# Mutations in a minibinder designed against DinB

The chosen site on the damage-inducible protein DinB from Mucilaginibacter posed a problem of mixed chemistry. Aromatic rings, prolines and a leucine lay among amides and carboxylates, spread over loops and helices. A binder had to cover the nonpolar groups without stranding their polar neighbors away from water. All structures and binding outcomes below were predicted by computer, and none was measured.

Target sequence: MTKAYFKQLFEYDKWASDLLMEKFEKQFPQNPRIYELFSHLISTQRIWLDRILGIPQSVERFQDRLPEEMKGDLENYHLAWMEFIDQLQPGDFDRVVSYVHPNGTPYNERLVDIMAHVVNHGTHHRGNLVVLMKEEGFVIPTLDMIFYVREK

Starting minibinder: MPIPMTREQKRKAWRLFLDFQRAYYRNRNYGGGEEEARRIFDEFLDFLEENNPYFSKEDYKSYIEANPDDIPSAFLKLIRRVFLDDFFFEE

Structure prediction before any mutation:
């Protein structure tokens, strides 16, 4: 139940980001904030996975990416998340992940809460991105998760 | 024959485009942004001329002098050609 539901949430997260990525590749928005936020959304997915795995942070929180790097990283980080989720056992969702923030503060958070945060963070930033892109005249289909569920 | 830009050349082109956007759209309200944006576009044209023997910066000088408000759209057109074509040689 929990593993399958989180796989669906991460699949939705990827689907929604792909719809925005398609617009980036072909129409190139003018507002630099759009590129900054989308690249940040991508980085955040990898940063949280690095923390969960206990490995050094592999990307910058705010990182300039070429359009092809945005597409490639979005794909590769999604695949890494799906592989990670596939290995989880039922008891792992309550596992406490320990990490140290760059400011030196230690944190301890349940894996399930981190995974929910990653999906919610993606949705939050895509909301901001949609507003900015519509200001430039982009036509963007609804990204609501219930629409994704209906079409599947 | 067209010569594809390397990944490092594409990264420089992209950085110039992003820096232009920051100067032109974000920093204008704090002063000096328009002049900086024009310098960045000029640097971008130099970069294209250095890396494409069929591109001439002169073709864009009169365009910029006559229509300076068109610089953002001109930059966008050129950056699309850099990333969507194998470097332009048709003009």
């Amino acid at each position: 139940m929990t593993k399958a539901y989180f796989k669906q949430l991460f699949e939705y997260d990827k689907w929604a980001s792909d719809l925005l990525m398609e617009k980036f590749e072909k129409q190139f928005p003018q507002n630099p904030r759009i590129y900054e936020l989308f690249s940040h959304l991508i980085s955040t997915q990898r940063i949280w996975l690095d923390r969960i795995l206990g490995i050094p942070q592999s990307v910058e929180r705010f990182q300039d990416r070429l359009p092809e790097e945005m597409k490639g990283d979005l794909e590769n980080y999604h695949l890494a998340w799906m592989e990670f989720i596939d290995q989880l056992q039922p008891g792992d969702f309550d596992r406490v992940v320990s990490y140290v923030h760059p400011n030196g503060t230690p944190y301890n958070e349940r894996l399930v809460d981190i995974m929910a945060h990653v999906v919610n963070h993606g949705t939050h930033h895509r909301g901001n991105l949609v507003v900015l892109m519509k200001e430039e005249g982009f036509v963007i289909p609804t990204l609501d998760m219930i629409f994704y569920v209906r079409e599947k | 024959m067209p010569i594809p830009m390397t990944r490092e050349q594409k990264r420089k082109a992209w950085r110039l485009f992003l820096d232009f956007q920051r100067a032109y759209y974000r920093n204008r309200n704090y002063g000096g942004g328009e002049e900086e944006a024009r310098r960045i576009f000029d640097e971008f044209l130099d970069f294209l001329e250095e890396n494409n023997p069929y591109f001439s910066k002169e073709d864009y000088k009169s365009y910029i002098e006559a229509n300076p408000d068109d610089i953002p759209s001109a930059f966008l057109k050129l950056i699309r050609r850099v990333f969507l074509d194998d470097f332009f040689f048709e003009e």

The 91-residue binder approached the site with helices 1 and 4. Each candidate was built from, and compared with, the best design so far, called the template. All mutations were in the binder.

## R15A+F17M

Grafting R15A+F17M onto the starting design loosened its predicted grip on the target. In helix 1, Phe17 had rested against target Tyr35, while Arg15 only grazed target Asp64. The candidate could not be placed reliably. Replacing a rigid ring with flexible methionine may have weakened the fit, but the mutations were not separated.

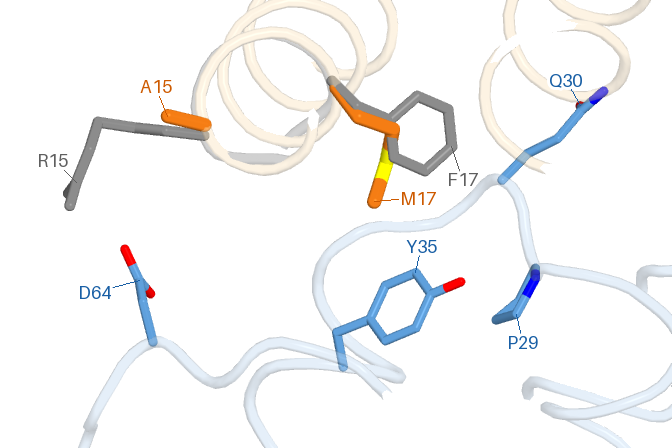
R15A+F17M near target Gln30, Tyr35 and Asp64, with old side chains in gray, new ones in orange and target residues in blue. Each close-up shows one of several predicted models, with close polar atoms joined by dashes; the text goes by what most predictions agree on, which may be fewer bonds.

## R80F

With R80F applied, predicted binding was reduced. Arg80 in helix 4 had lain against target Phe28, an arrangement that suits arginine's long chain and flat cationic head. A second aromatic ring was apparently no substitute, although the new pose was too uncertain to show why.

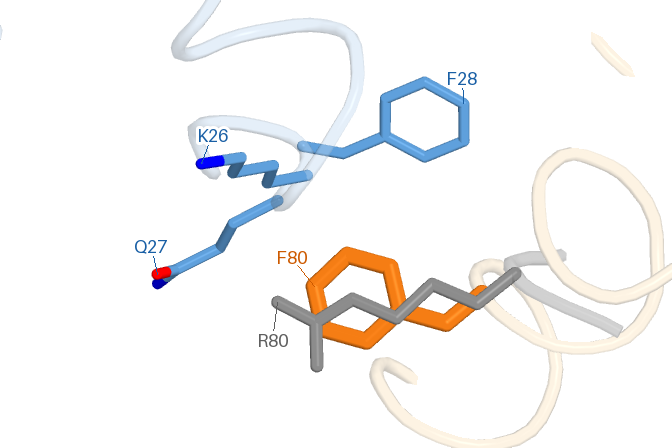
R80F beside target Lys26, Gln27 and Phe28.

## E91R

The model suggested that E91R tightened binding, and this candidate became the template. Neither residue at the binder's C-terminus held a steady target contact. Elsewhere, the backbone of binder Pro72 gained a hydrogen bond to target Gln30. Charge reversal could have helped near an acidic surface, but no direct contact explained the gain.

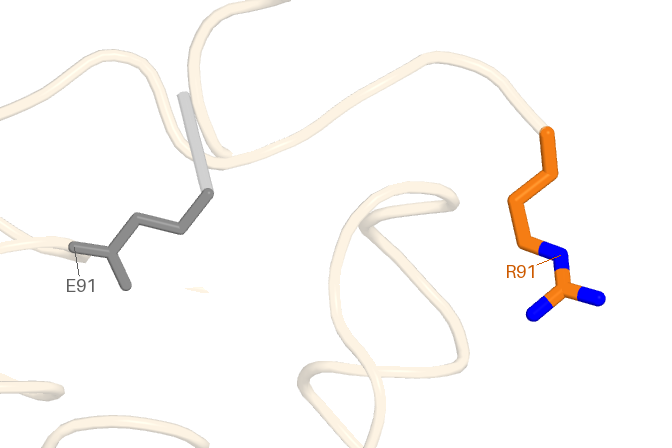
E91R, with the old binder laid onto the new pose and no target residue close enough to draw.

## L76R

In the presence of L76R, modeled binding appeared diminished. Like leucine, the arginine in helix 4 touched target Phe28 and Gln30, but it made no hydrogen bond, and binder Pro72 lost its bond to Gln30. The charge may have been poorly accommodated in this pose. Leu76 was kept.

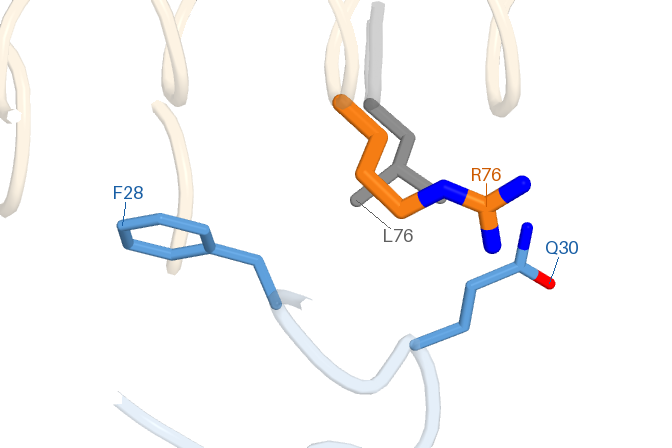
L76R beside target Phe28 and Gln30.

## L18K

Here L18K was examined, and predicted binding was diminished by it. Leu18 in helix 1 had touched target Tyr35 and Asp64. Lysine formed a salt bridge with Asp64 but left Tyr35, and binder Arg22 lost its own bridge to Asp64. An exchange of charge partners probably did not repay the lost nonpolar contact.

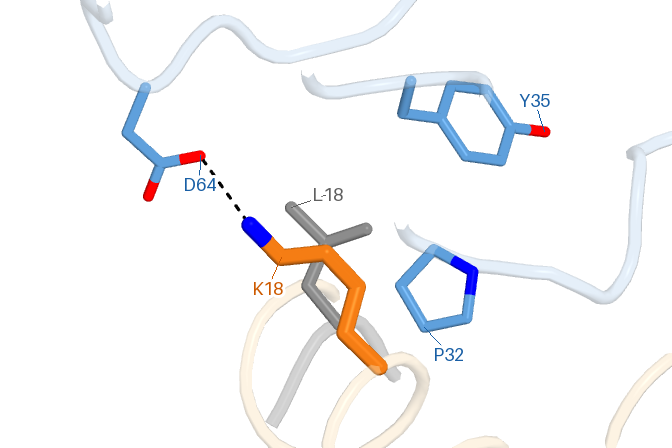
L18K among target Pro32, Tyr35 and Asp64.

## I79V

With I79V, computed affinity rose, and the mutation was carried forward. Valine, shorter by one carbon, retained the contact between this helix 4 position and target Phe28. Binder Leu76 left that ring, and binder Pro72 lost its bond to target Gln30. A smaller side chain may have eased crowding, though these losses did not explain the gain.

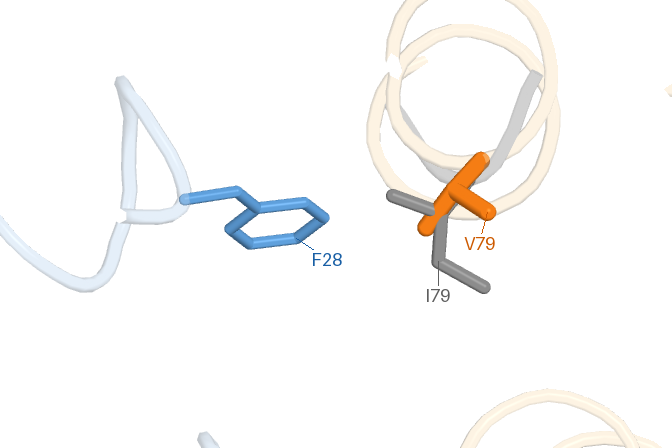
I79V beside target Phe28.

## L76R+F87L

Grafting L76R+F87L onto the template greatly loosened its predicted grip. Leu76 had touched target Gln30, whereas Phe87, in the binder's terminal loop, had no steady target partner. No dependable pose emerged. The result echoed the earlier L76R candidate, but could not be assigned to either mutation.

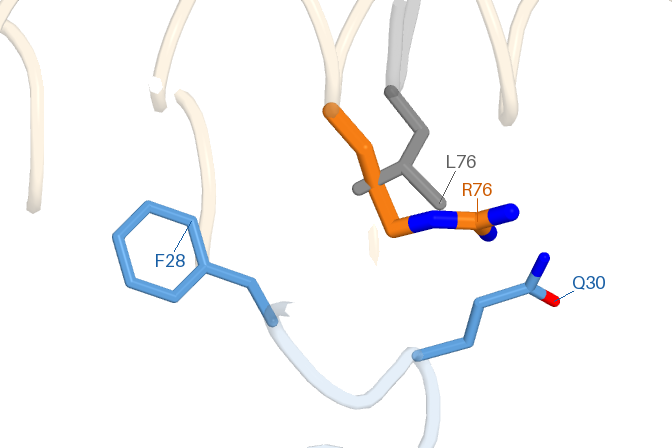
L76R, one mutation of the pair, near target Phe28 and Gln30.

## R7K+F87L

With R7K+F87L applied, predicted binding was sharply reduced. Arg7 in helix 1 had bridged target Glu68 and Glu69, while lysine reached only Glu69. Position 87 remained without a steady contact. Arginine's broad guanidinium group may span neighboring carboxylates better than lysine's amine, although R7K was not tested alone.

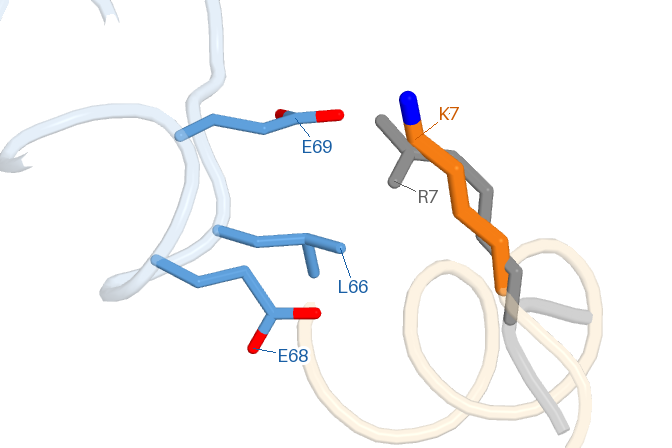
R7K near target Leu66, Glu68 and Glu69.

## L18I+F83N

The model suggested that L18I+F83N loosened binding considerably and left the pose unresolved. Leu18 had met target Tyr35 and Asp64, and Phe83 in helix 4 had met target Phe28. Isoleucine branches closer to the backbone, while asparagine replaces a nonpolar ring with a small amide. Either could have spoiled the packing.

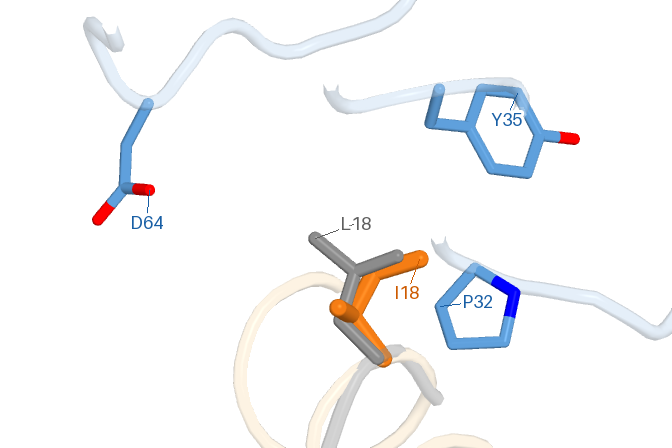
L18I near target Pro32, Tyr35 and Asp64.

## R22V+R26H

In the presence of R22V+R26H, both in helix 1, modeled binding appeared greatly diminished. Valine preserved Arg22's contact with target Pro32 but lost its salt bridges to target Glu36 and Asp64. Position 26 had no steady partner before or after. Lost charge pairing or valine's low helix propensity may have contributed, and binder Tyr25 also left target Gln30.

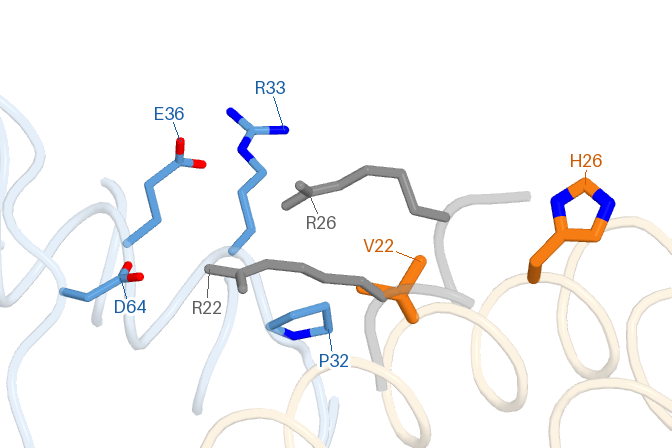
R22V+R26H near target Pro32, Arg33, Glu36 and Asp64.

## K10Y+R11Q

Here K10Y+R11Q was examined, and it diminished predicted binding. In helix 1, Lys10 had formed a salt bridge with target Glu68, and Arg11 with target Glu69. Both replacements still touched target Leu66, and tyrosine also reached target Pro67 and hydrogen-bonded to Glu68. These neutral contacts apparently did not replace the ion pairs.

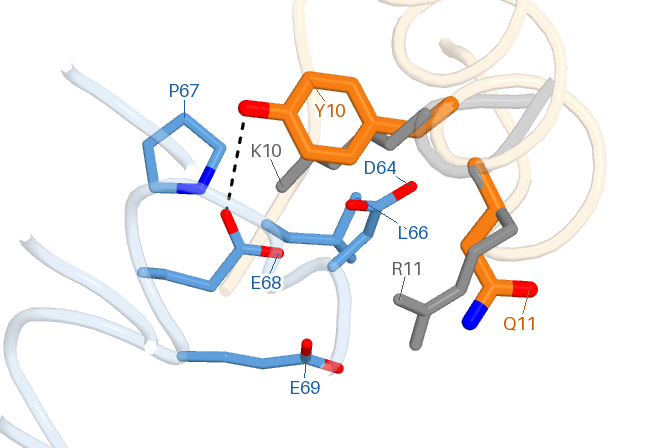
K10Y+R11Q along target Leu66, Pro67, Glu68 and Glu69.

## F17M+F83V

With F17M+F83V, computed affinity fell steeply, and the complex could not be modeled with confidence. The pair removed the rings that had met target Tyr35 and Phe28, respectively. Both replacements were hydrophobic, suggesting that size or shape mattered at one or both positions.

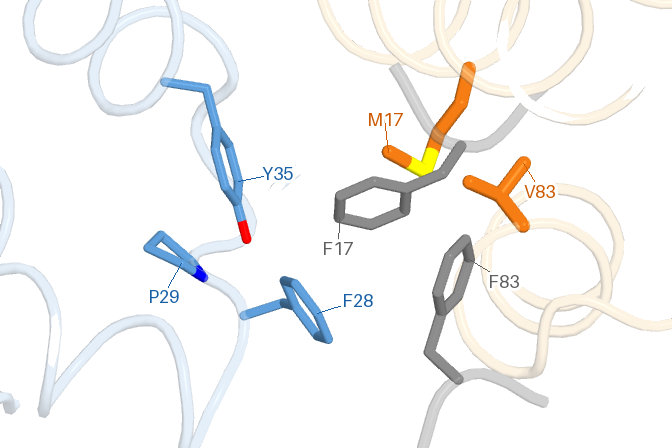
F17M+F83V near target Phe28, Pro29 and Tyr35.

## Q21G+P72S

Grafting Q21G+P72S onto the template improved its predicted grip, and both mutations were retained. Glycine in helix 1 largely gave up Gln21's contacts with target Gln30 and Pro32. In helix 4, Ser72 hydrogen-bonded to Gln30 through its backbone, where proline had only brushed it. Binder Phe17 now reached target Phe28 and Gln30, and binder Leu18 reached Pro32. The pair may have let the target loop settle closer.

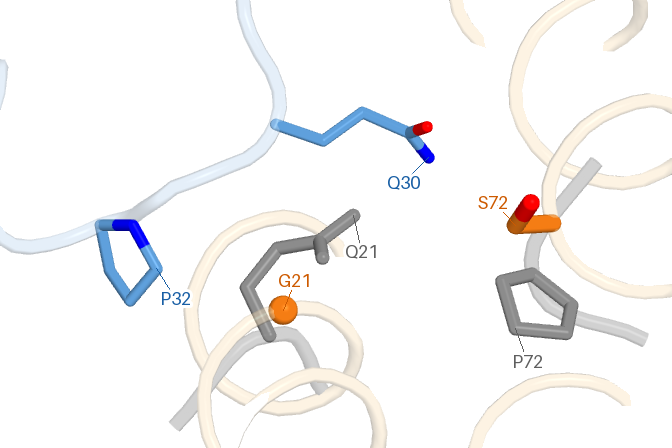
Q21G+P72S beside target Gln30 and Pro32.

## L76R+V82I

With L76R+V82I applied, predicted binding was enhanced, giving a new template. Leu76 had touched target Phe28 and Gln30. Arginine kept the ring contact and hydrogen-bonded to the backbone of target Gln27 and Phe28, while binder Arg80 released Gln27. Binder Phe20, Tyr24 and the Ser72 side chain engaged Gln30. Position 82 in helix 4 had no steady target contact with either residue. Arginine's new bonds may explain the contrast with earlier candidates, whether enabled by the altered template or by V82I.

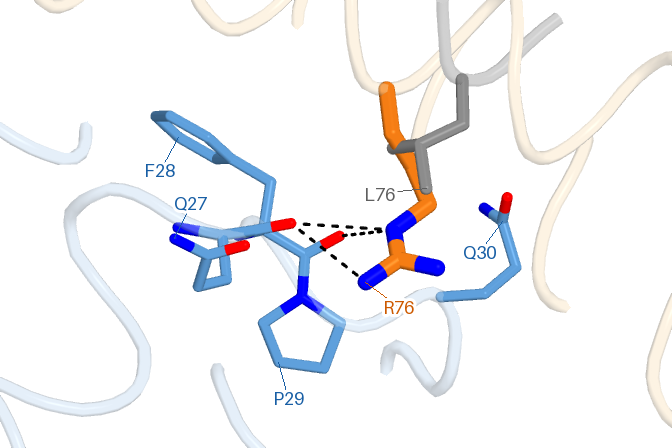
L76R beside target Gln27, Phe28, Pro29 and Gln30.

## F87L

The model suggested that F87L left binding essentially unchanged, so the template stood. Neither side chain engaged the target steadily. This hinted that the partner mutations drove the earlier losses involving F87L, although the template had since changed.

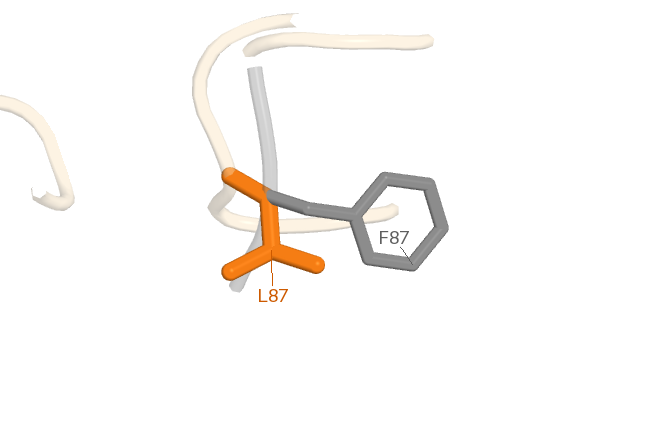
F87L, with no target residue close enough to draw.

## Y25I+E90L

In the presence of Y25I+E90L, modeled binding appeared unaffected, and the pair was not adopted. Tyr25 in helix 1 had touched target Gln30 and Asn31 and hydrogen-bonded to target Glu136. Isoleucine kept only Asn31, while loop position 90 remained without a steady partner. Tyrosine's additional contacts seemed dispensable, unless E90L offset their loss.

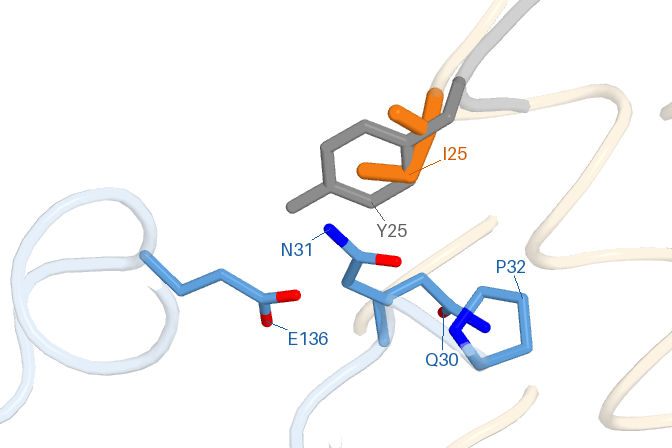
Y25I near target Gln30, Asn31, Pro32 and Glu136.

## K10L+L18I

Here K10L+L18I was examined, and predicted binding was greatly diminished by it. Leu10 lost the salt bridge to target Glu68 and scarcely reached target Leu66, although binder Arg7 took up Glu68. Ile18 retained leucine's contacts with target Pro32 and Tyr35. The lost charge was the more visible cause, but a poorer isoleucine fit could not be excluded.

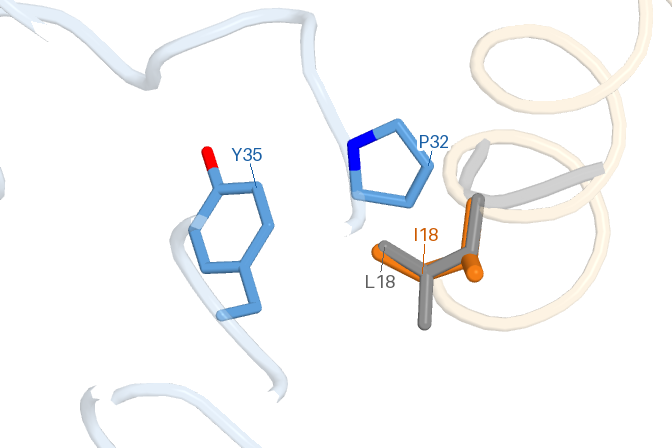
L18I beside target Pro32 and Tyr35.

## R22Y

With R22Y, computed affinity stayed about where it was, and Arg22 was kept. In this template, arginine touched target Pro32 without a salt bridge. Tyrosine preserved that contact and hydrogen-bonded to target Glu36, while binder Arg76 lost its packing with target Phe28. Position 22 evidently tolerated a large neutral side chain here.

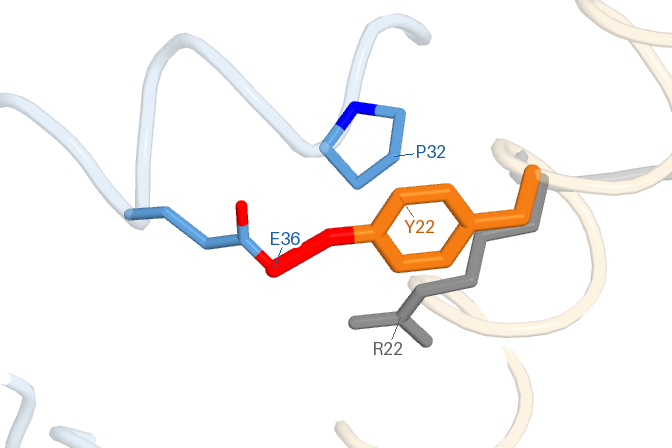
R22Y beside target Pro32 and Glu36.

## The final design and the demands of the site

The best design carried Q21G+P72S+L76R+I79V+V82I+E91R. It was predicted to bind far better than the starting design, through a confidently modeled interface.

Final minibinder: MPIPMTREQKRKAWRLFLDFGRAYYRNRNYGGGEEEARRIFDEFLDFLEENNPYFSKEDYKSYIEANPDDISSAFRKLVRRIFLDDFFFER

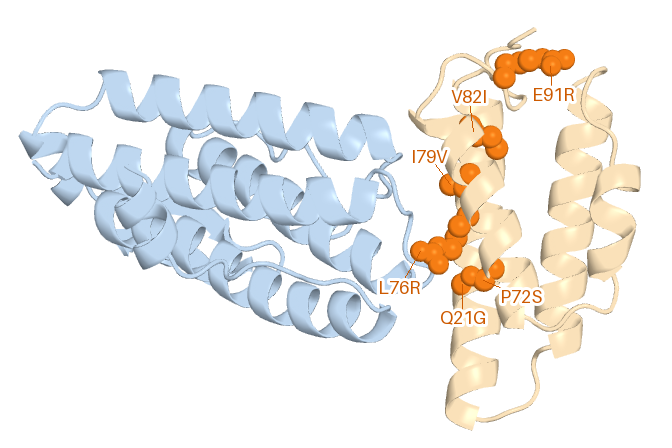
The whole final complex, with the target in pale blue, the binder in pale orange and side chains that differ from the start as orange spheres.

The predictions favored a nonpolar center built on binder Trp14, Phe17, Leu18, Val79 and Phe83, which together covered target Phe28, Pro32, Tyr35, Leu66 and Pro67. Trp14, never mutated, also hydrogen-bonded to the backbone of target Arg65. Rings appeared preferable at binder positions 17 and 83, leucine at 18, and valine over isoleucine at 79.

Around this center, the predictions favored binder Arg7, Lys10 and Arg11 opposite target Glu68 and Glu69, and binder Arg80 against target Phe28. Binder Gly21 with Ser72 suited the loop around target Gln30. Binder Arg76 featured in a gain only alongside V82I, in a pose where it bonded to that loop's backbone.

The modeled results argued against removing the central rings, placing lysine at binder position 18 or phenylalanine at 80, and neutralizing the basic start of helix 1. Much of this evidence came from paired mutations, so it supported the overall pattern more firmly than any single residue.